The target was a DUF447 family protein.

Target sequence: MILEGIVTSQNQQGELNIAPMGPVVNPEMSQFVLRPFQTSRTFSNLKETRCGVLHVVDDVLLLAKAAIGQLDELPETFPAEKIDGKVLQSACRWYEFEIESIDETAARTVMQATVVHQGRIRDYFGLNRAKHAVLEAAILATRTHLIEQSELEAQYQALAEIVKKTAGPHEETAFCLLEEYISKAYAEIKS

Starting minibinder sequence: SEELKRLAQYLKAIDFTDPKVTIEDLETYARMAEEMVAKVRAKSPNVPVNHLHPDEEEENYQDLIFLARKAKEEIAFREAGGSHHQ

Backbone model:
């Protein structure tokens, strides 16, 4: 099963990276399969330090900002319990993991990870269609170089209807951020 | 994107360590991959890598980046005296 969340990782200098990721997880949340591209900072960090933190999040504004590279300020963090890393305060749950093996034979790598600690900050909000629509919009926002503008905007229009029906202010802010981002991205392509 | 897919599939099928693949071939493969990558980057140069739900087109793009690097690594290996033609 894929669980969309946020992974934090560090380089050997302790510089924090915050990136969305969808690892393969087991029902016990005891083992993860991470599949980072070799071009990612997550790959470089996990290869160097062999540890990281997976976050279960419902903060879709944080997720959207991380997806488009617009984290202007680092969010609040606290030290991980078992591994050398940082936990996002805005998360619901966190899982500290160690990398057991790395297969680098392809552009998309395969990392086997074992969970060594878990914690709970607060309950997950629950099912909300607008939060899921923001997740889909964030995924699409990273594909402006691969999808024609009219096609991506048509998909955004469908997601906007879901946001209109079920969003709170936080989800509306996240969706507007993503709309502005894709509009700017396509304008830059055409200019 | 169809051009991107065809190039990625073509280069993925090549064993760069095969002695029949020359240094000149590897240079050509690296250039082909890099030119396509540059075209894609020109559209959205600052887009972060997407790990939430990468599609086939993202994987093909990332494959070209990886294969250009692998071709260059093989050239460097052979030029340092590790050539498979020896």
């Amino acid at each position: 099963m894929i669980l969309e969340g946020i992974v934090t990782s560090q380089n050997q200098q302790g510089e924090l990276n915050i990136a969305p990721m969808g690892p393969v997880v087991n029902p016990e949340m005891s083992q993860f399969v991470l599949r980072p591209f070799q071009t990612s900072r997550t790959f470089s960090n996990l290869k160097e330090t062999r540890c990281g933190v997976l976050h279960v999040v419902d903060d879709v504004l944080l997720l959207a900002k991380a997806a488009i590279g617009q984290l202007d300020e680092l969010p609040e963090t606290f030290p991980a319990e078992k591994i050398d890393g940082k936990v996002l305060q805005s998360a619901c749950r966190w899982y500290e993991f160690e990398i057991e093996s790395i297969d680098e034979t392809a552009a998309r790598t395969v990392m086997q990870a074992t969970v060594v600690h878990q914690g709970r900050i607060r309950d997950y909000f629950g099912l909300n269609r607008a939060k899921h629509a923001v997740l889909e919009a964030a995924i699409l926002a990273t594909r402006t170089h691969l999808i024609e503008q009219s096609e991506l905007e048509a998909q955004y229009q469908a997601l906007a209807e879901i946001v209109k029906k079920t969003a709170g202010p936080h989800e509306e802010t996240a969706f507007c951020l993503l709309e502005e981002y894709i509009s700017k991205a396509y304008a830059e392509i055409k200019s | 994107s169809e051009e991107l897919k065809r190039l990625a599939q073509y280069l993925k099928a090549i064993d760069f360590t095969d002695p029949k693949v020359t240094i000149e071939d590897l240079e050509t493969y690296a250039r082909m991959a890099e030119e396509m990558v540059a075209k894609v980057r020109a559209k959205s140069p600052n887009v972060p890598v997407n790990h939430l739900h990468p599609d086939e087109e993202e994987e093909n793009y990332q494959d070209l980046i990886f294969l250009a690097r692998k071709a260059k690594e093989e050239i460097a290996f052979r030029e340092a005296g590790g050539s498979h033609h020896q």

All structures and outcomes described here were computed from models of the binding interface, not measured.

## Variant 1: F66L

Binder Phe66, in helix 3, lay against target Gln38, Thr105, Ala106 and Ala107. The sequence containing F66L was predicted to bind about as tightly as the starting design, which remained the template, the best design so far and the base for the next swap. Leucine kept only Gln38 and Ala107, suggesting that the ring's extra reach added little.

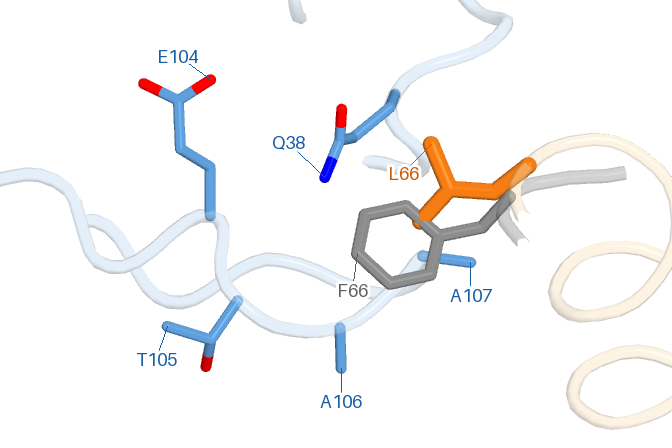
F66L beside target Gln38 and Thr105 to Ala107, with the old side chain gray, the new one orange and target residues blue. Here and below, any dashes link polar atoms that lie close in one sampled model; the discussion ignores those that don't recur across predictions.

## Variant 2: V47T

Val47, in the binder loop between helices 2 and 3, touched target Thr142 and His145. Our model suggested that V47T left recognition of the target essentially unaffected, and the template stayed. Threonine kept both contacts, probably because its branched shape resembles valine's.

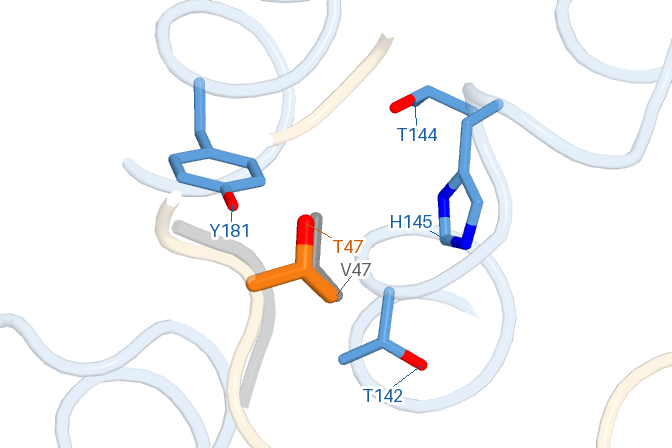
V47T near target Thr142, Thr144, His145 and Tyr181.

## Variant 3: E59Y and Q62V

Binder Glu59 and Gln62, in helix 3, both rested on target Phe37. The glutamate also formed a salt bridge with target Arg108, and the glutamine a hydrogen bond with target Thr39. With E59Y and Q62V in place, predicted binding was far weaker than for the template.

The binder could not be placed reliably, so its new contacts were unknown. Neither replacement side chain could reproduce the original polar pairing, a plausible cause, although the two swaps were not tested separately.

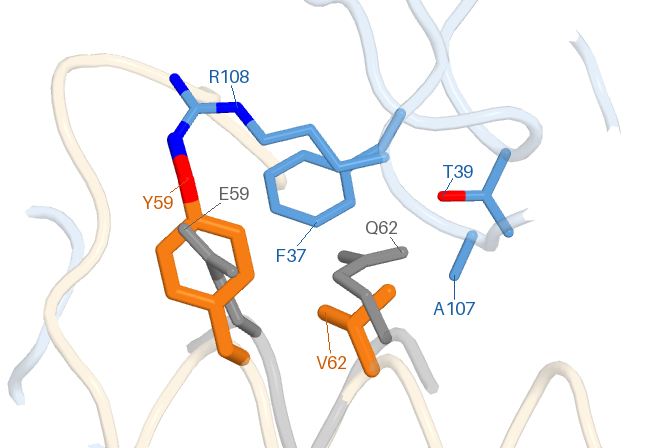
E59Y and Q62V with target Phe37, Thr39 and Arg108.

## Variant 4: I65L

Binder Ile65, in helix 3, leaned on target Thr39. With I65L, computed binding came out weaker, and isoleucine stayed. Leucine still touched Thr39, so the contacts did not explain the loss; its different branching may have fitted less well.

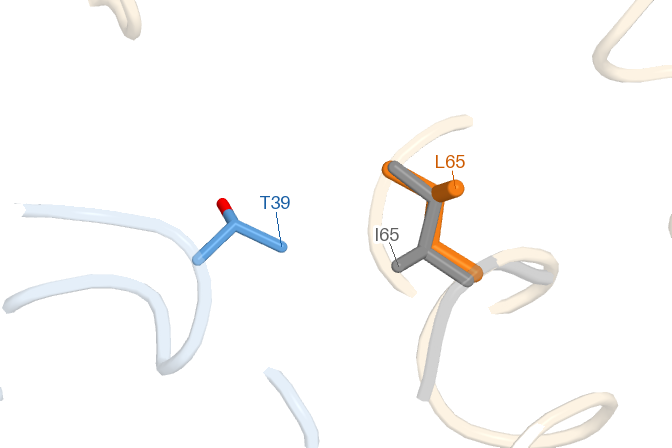
I65L next to target Thr39.

## Variant 5: P45K and H51N

In the binder loop, Pro45 had no lasting target contact, while His51 touched target Met21, Pro36 and Phe37 and hydrogen-bonded to the backbones of Gly22 and Phe37. Carrying P45K and H51N, the binder was predicted to bind more readily, and this variant became the template.

Lys45 made no lasting contact either. Asn51 retained target Met21, Pro36 and the Phe37 backbone bond, and added a hydrogen bond to Ser40. Its compact amide may have suited this partly polar site, but neither swap alone could be credited.

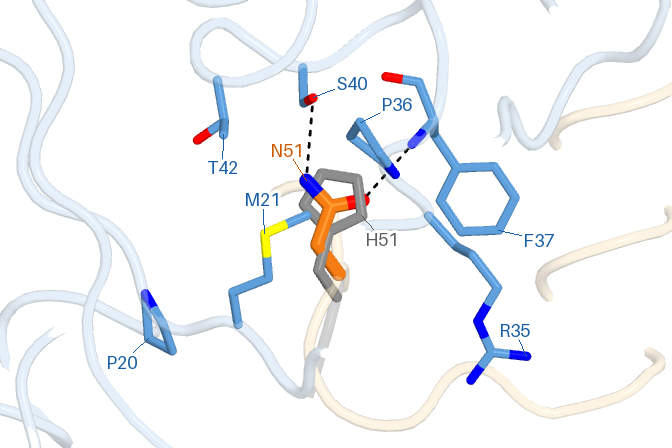
H51N among target Met21, Pro36, Phe37 and Ser40.

## Variant 6: P54Q

Pro54, in the binder loop, sat against target Phe37 and Arg108. The sequence containing P54Q bound with roughly unchanged tightness in the prediction and was not kept. Glutamine touched target Ile2 instead. Binder His53 lost hydrogen bonds to target Glu4 and Arg143, while the backbone of binder Asn51 gained one to Arg108, perhaps offsetting the loss.

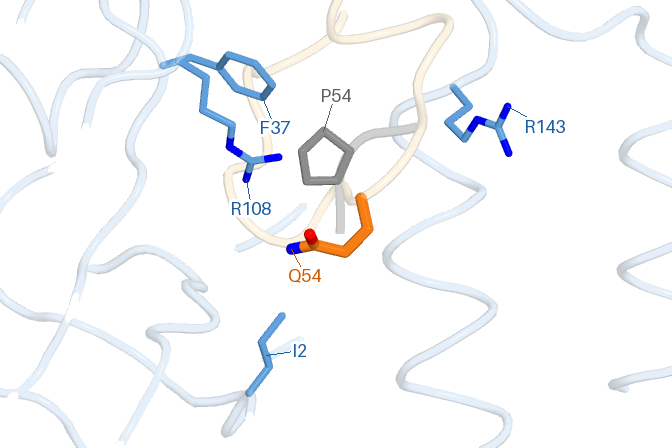
P54Q with target Ile2, Phe37, Arg108 and Arg143.

## Variant 7: R69K

Binder Arg69, in helix 3, hydrogen-bonded to target Gln38. Our model suggested that R69K made little difference to recognition, so the template stood. Lysine only grazed Gln38, implying that this hydrogen bond contributed little.

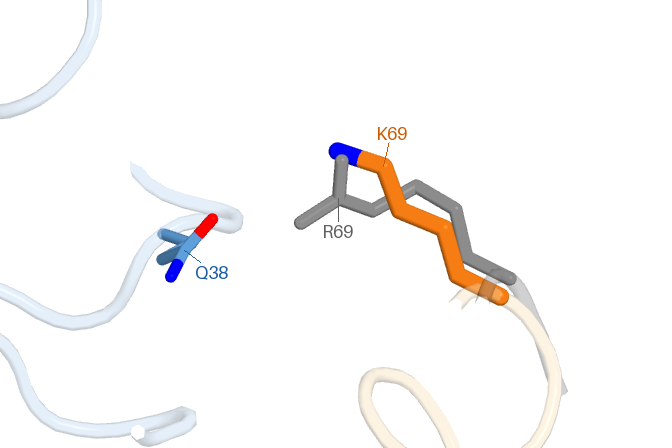
R69K beside target Gln38.

## Variant 8: D63R

Binder Asp63, also in helix 3, just brushed target Ala107. With D63R in place, modelled binding was about the same as for the template, which was retained. Arginine's contact was equally marginal, which probably explained why reversing the charge was tolerated.

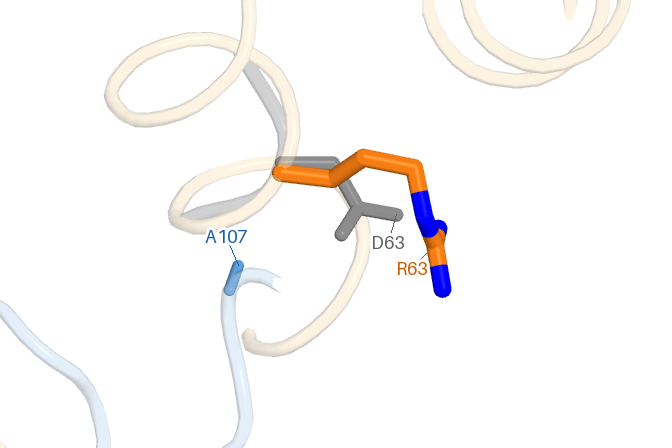
D63R near target Ala107.

## Variant 9: N51F and D55Q

In the binder loop, Asn51 hydrogen-bonded to target Phe37 and Ser40, and Asp55 formed a salt bridge with target Arg143. With N51F and D55Q, predicted binding came out far weaker, and both were dropped.

Phe51 lay against target Phe37 and Thr142 without either hydrogen bond, and Gln55 met Arg143 with a hydrogen bond in place of the charge pair. Binder Asn50 also lost its bond to Thr142. Added bulk, lost charge or both could have been responsible.

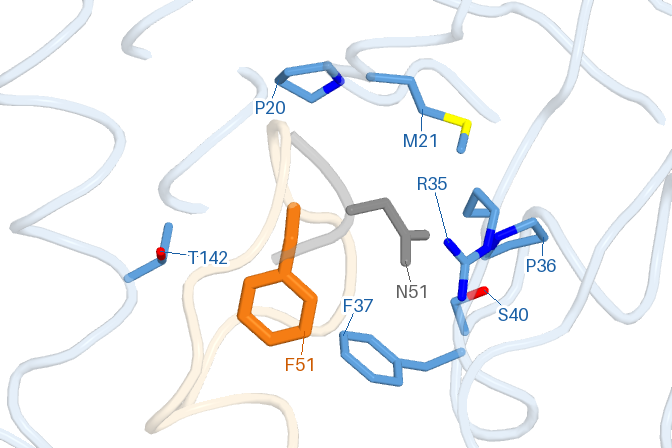
N51F among target Met21, Phe37, Ser40 and Thr142.

## Variant 10: N50T

Asn50, in the binder loop, touched and hydrogen-bonded to target Thr142. Given N50T, the binder was expected to bind much as before, and asparagine stayed. Threonine kept the contact without the bond, and binder His53 let go of target Ile2 and Glu4. None of these lost interactions appeared essential.

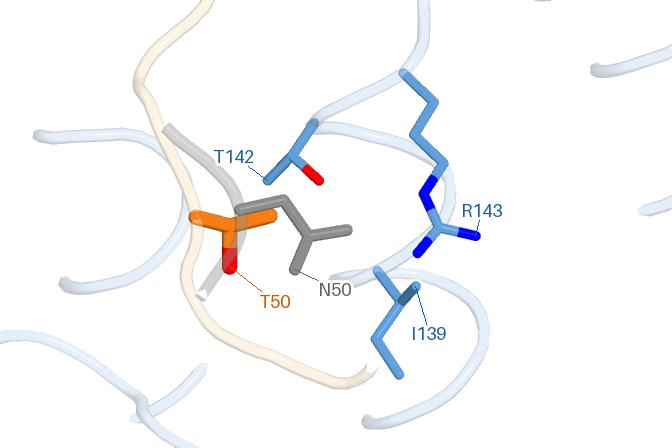
N50T near target Ile139, Thr142 and Arg143.

## Variant 11: E58L and D63Y

In binder helix 3, Glu58 touched target Phe37 and Leu146 and hydrogen-bonded to His145, while Asp63 skimmed target Ala107. The sequence containing E58L and D63Y was predicted to bind far more loosely and was set aside.

Leu58 met target Phe37, Arg143 and Leu146 but lacked the hydrogen bond, and binder Asp55 no longer rested against Arg143. Tyr63 scarcely reached the target. Since position 63 had tolerated arginine, losing the glutamate seemed the likelier cause, though this was not isolated.

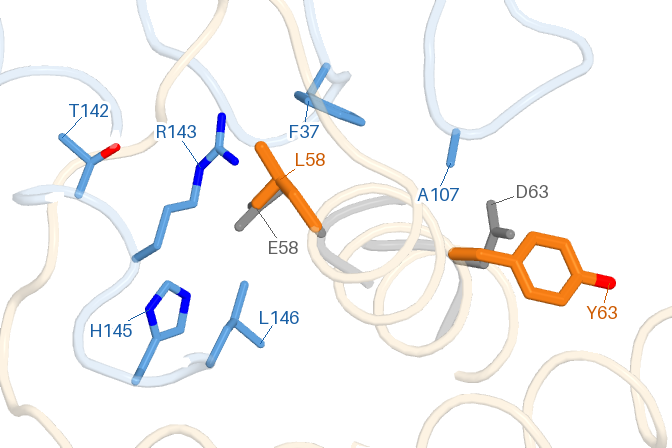
E58L and D63Y with target Phe37, Ala107, Arg143, His145 and Leu146.

## Variant 12: N51P

Binder Asn51 nestled against target Met21 and Pro36 while bonding to Phe37 and Ser40. Our model suggested that N51P hindered recognition, so it was not adopted. Proline touched only Phe37. Nearby contacts shifted too: binder Val49 lost target Phe37 and Thr39, while binder Leu52 gained target Ala138. Proline cannot donate hydrogen bonds and restricts the backbone, either of which may have unsettled the loop.

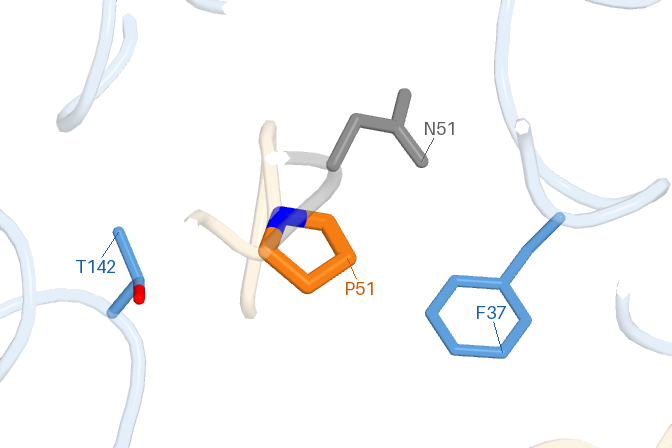
N51P near target Phe37 and Thr142, with the old binder laid onto the new pose.

## Variant 13: Y61S

Binder Tyr61, in helix 3, rested against target His145. With Y61S in place, computed binding was far weaker, and tyrosine stayed. Serine made no persistent contact; binder Val40 also lost His145, and binder Ser44 no longer pressed against target Thr144. The large ring probably supported this whole patch.

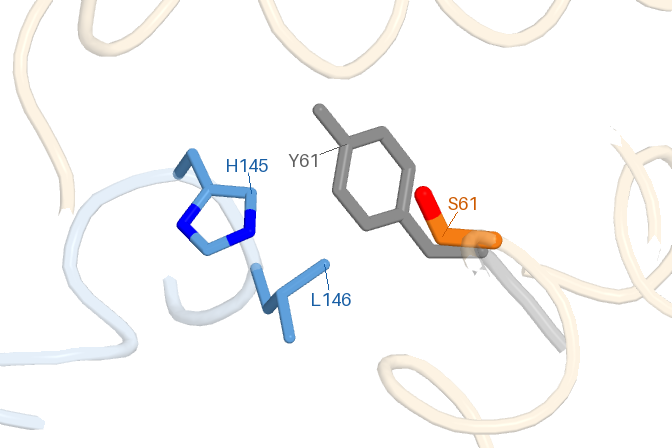
Y61S beside target His145 and Leu146.

## Variant 14: P48L

Pro48, in the binder loop, touched target Ala67 and Ile68. With P48L, predicted binding came out stronger, and the swap joined the template.

Leucine reached target Ile68, Thr142 and Tyr181. New hydrogen bonds also formed with the target backbone, from binder Lys43 to Ala187 and from binder Ser44 and Lys45 to Ala185. The longer hydrophobic side chain probably filled the site better, and removing proline may have let the loop settle closer.

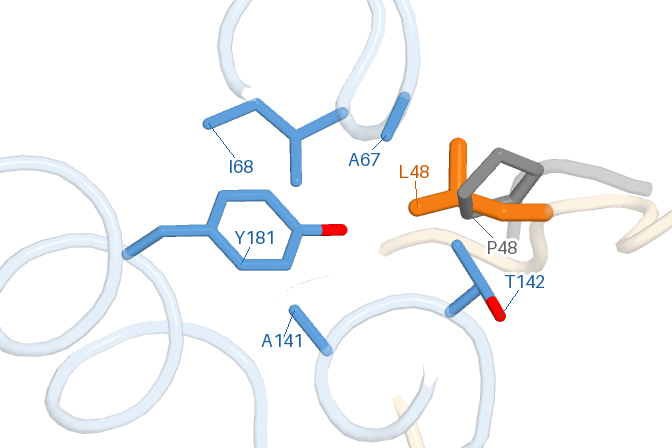
P48L among target Ala67, Ile68, Thr142 and Tyr181.

## Variant 15: K43Y and E57R

Binder Lys43, in helix 2, touched target His145, formed a salt bridge with Glu148 and shared a backbone hydrogen bond with Ala187. Binder Glu57, in helix 3, hardly reached target Leu146. Bearing K43Y and E57R, the binder was predicted to bind far less readily, and neither was kept.

Tyr43 touched only target Ile189, and binder Ser44 lost its bonds to target Thr144 and Ala185. Arg57 gained target Ile147 and a salt bridge with Glu151, apparently too little to compensate.

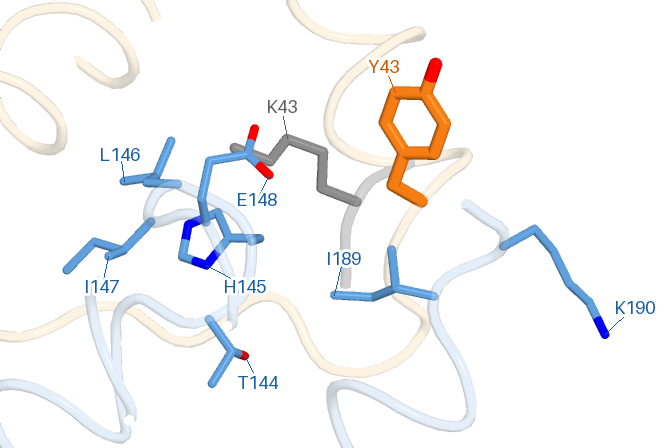
K43Y near target His145, Glu148 and Ile189.

## Variant 16: E57V and Y61S

In binder helix 3, Glu57 grazed target Leu146 and Tyr61 leaned on target His145. The sequence containing E57V and Y61S was predicted to bind far more loosely than the template.

Val57 touched both target residues, but Ser61 had no lasting contact. Binder Val40 and Lys43 lost His145, and the salt bridge to target Glu148 broke. Y61S alone had already been costly, so valine apparently could not stand in for the missing ring.

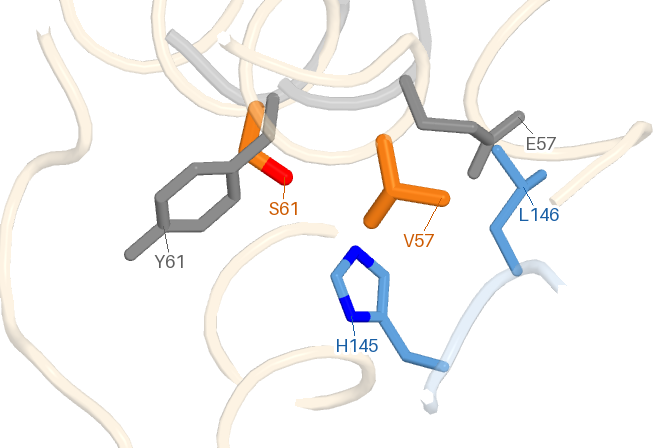
E57V and Y61S near target His145 and Leu146, with the old binder laid onto the new pose.

## What the predictions favored

The best design was variant 14, combining P45K, H51N and P48L, and its predicted binding was far better than that of the starting design.

Final sequence: SEELKRLAQYLKAIDFTDPKVTIEDLETYARMAEEMVAKVRAKSKNVLVNNLHPDEEEENYQDLIFLARKAKEEIAFREAGGSHHQ

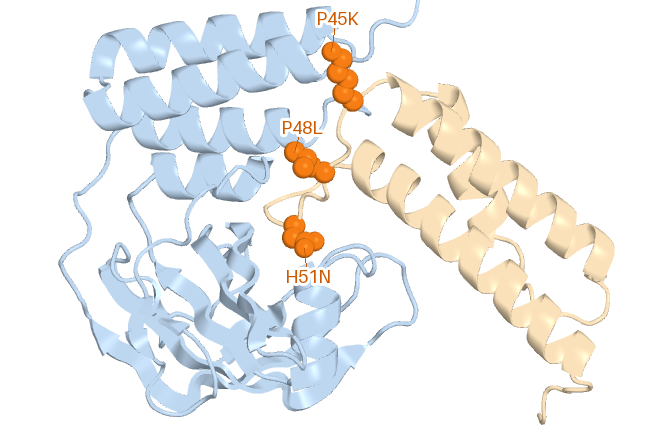
The whole final complex, with the target pale blue, the binder pale orange and the side chains changed by P45K, P48L and H51N as orange spheres.

The predictions favored a binder loop with hydrophobic leucine at 48 and a compact hydrogen-bonding residue at 51, though asparagine was only introduced together with Lys45. Binder Leu52, never swapped, lay against target Met21, Leu135 and Ile139. In the binder helices, the clearest preferences were aromatic Tyr61 against target His145 and isoleucine over leucine at 65. Paired swaps suggested, less firmly, keeping the charges of binder Lys43, Asp55, Glu58 and Glu59 and the amide of Gln62.

Binder positions 47, 50, 54, 63, 66 and 69 each tolerated a single swap without predicted gain. The models argued against shrinking Tyr61, placing proline or possibly a bulky ring at 51, and trading matched polar side chains for hydrophobic or aromatic ones.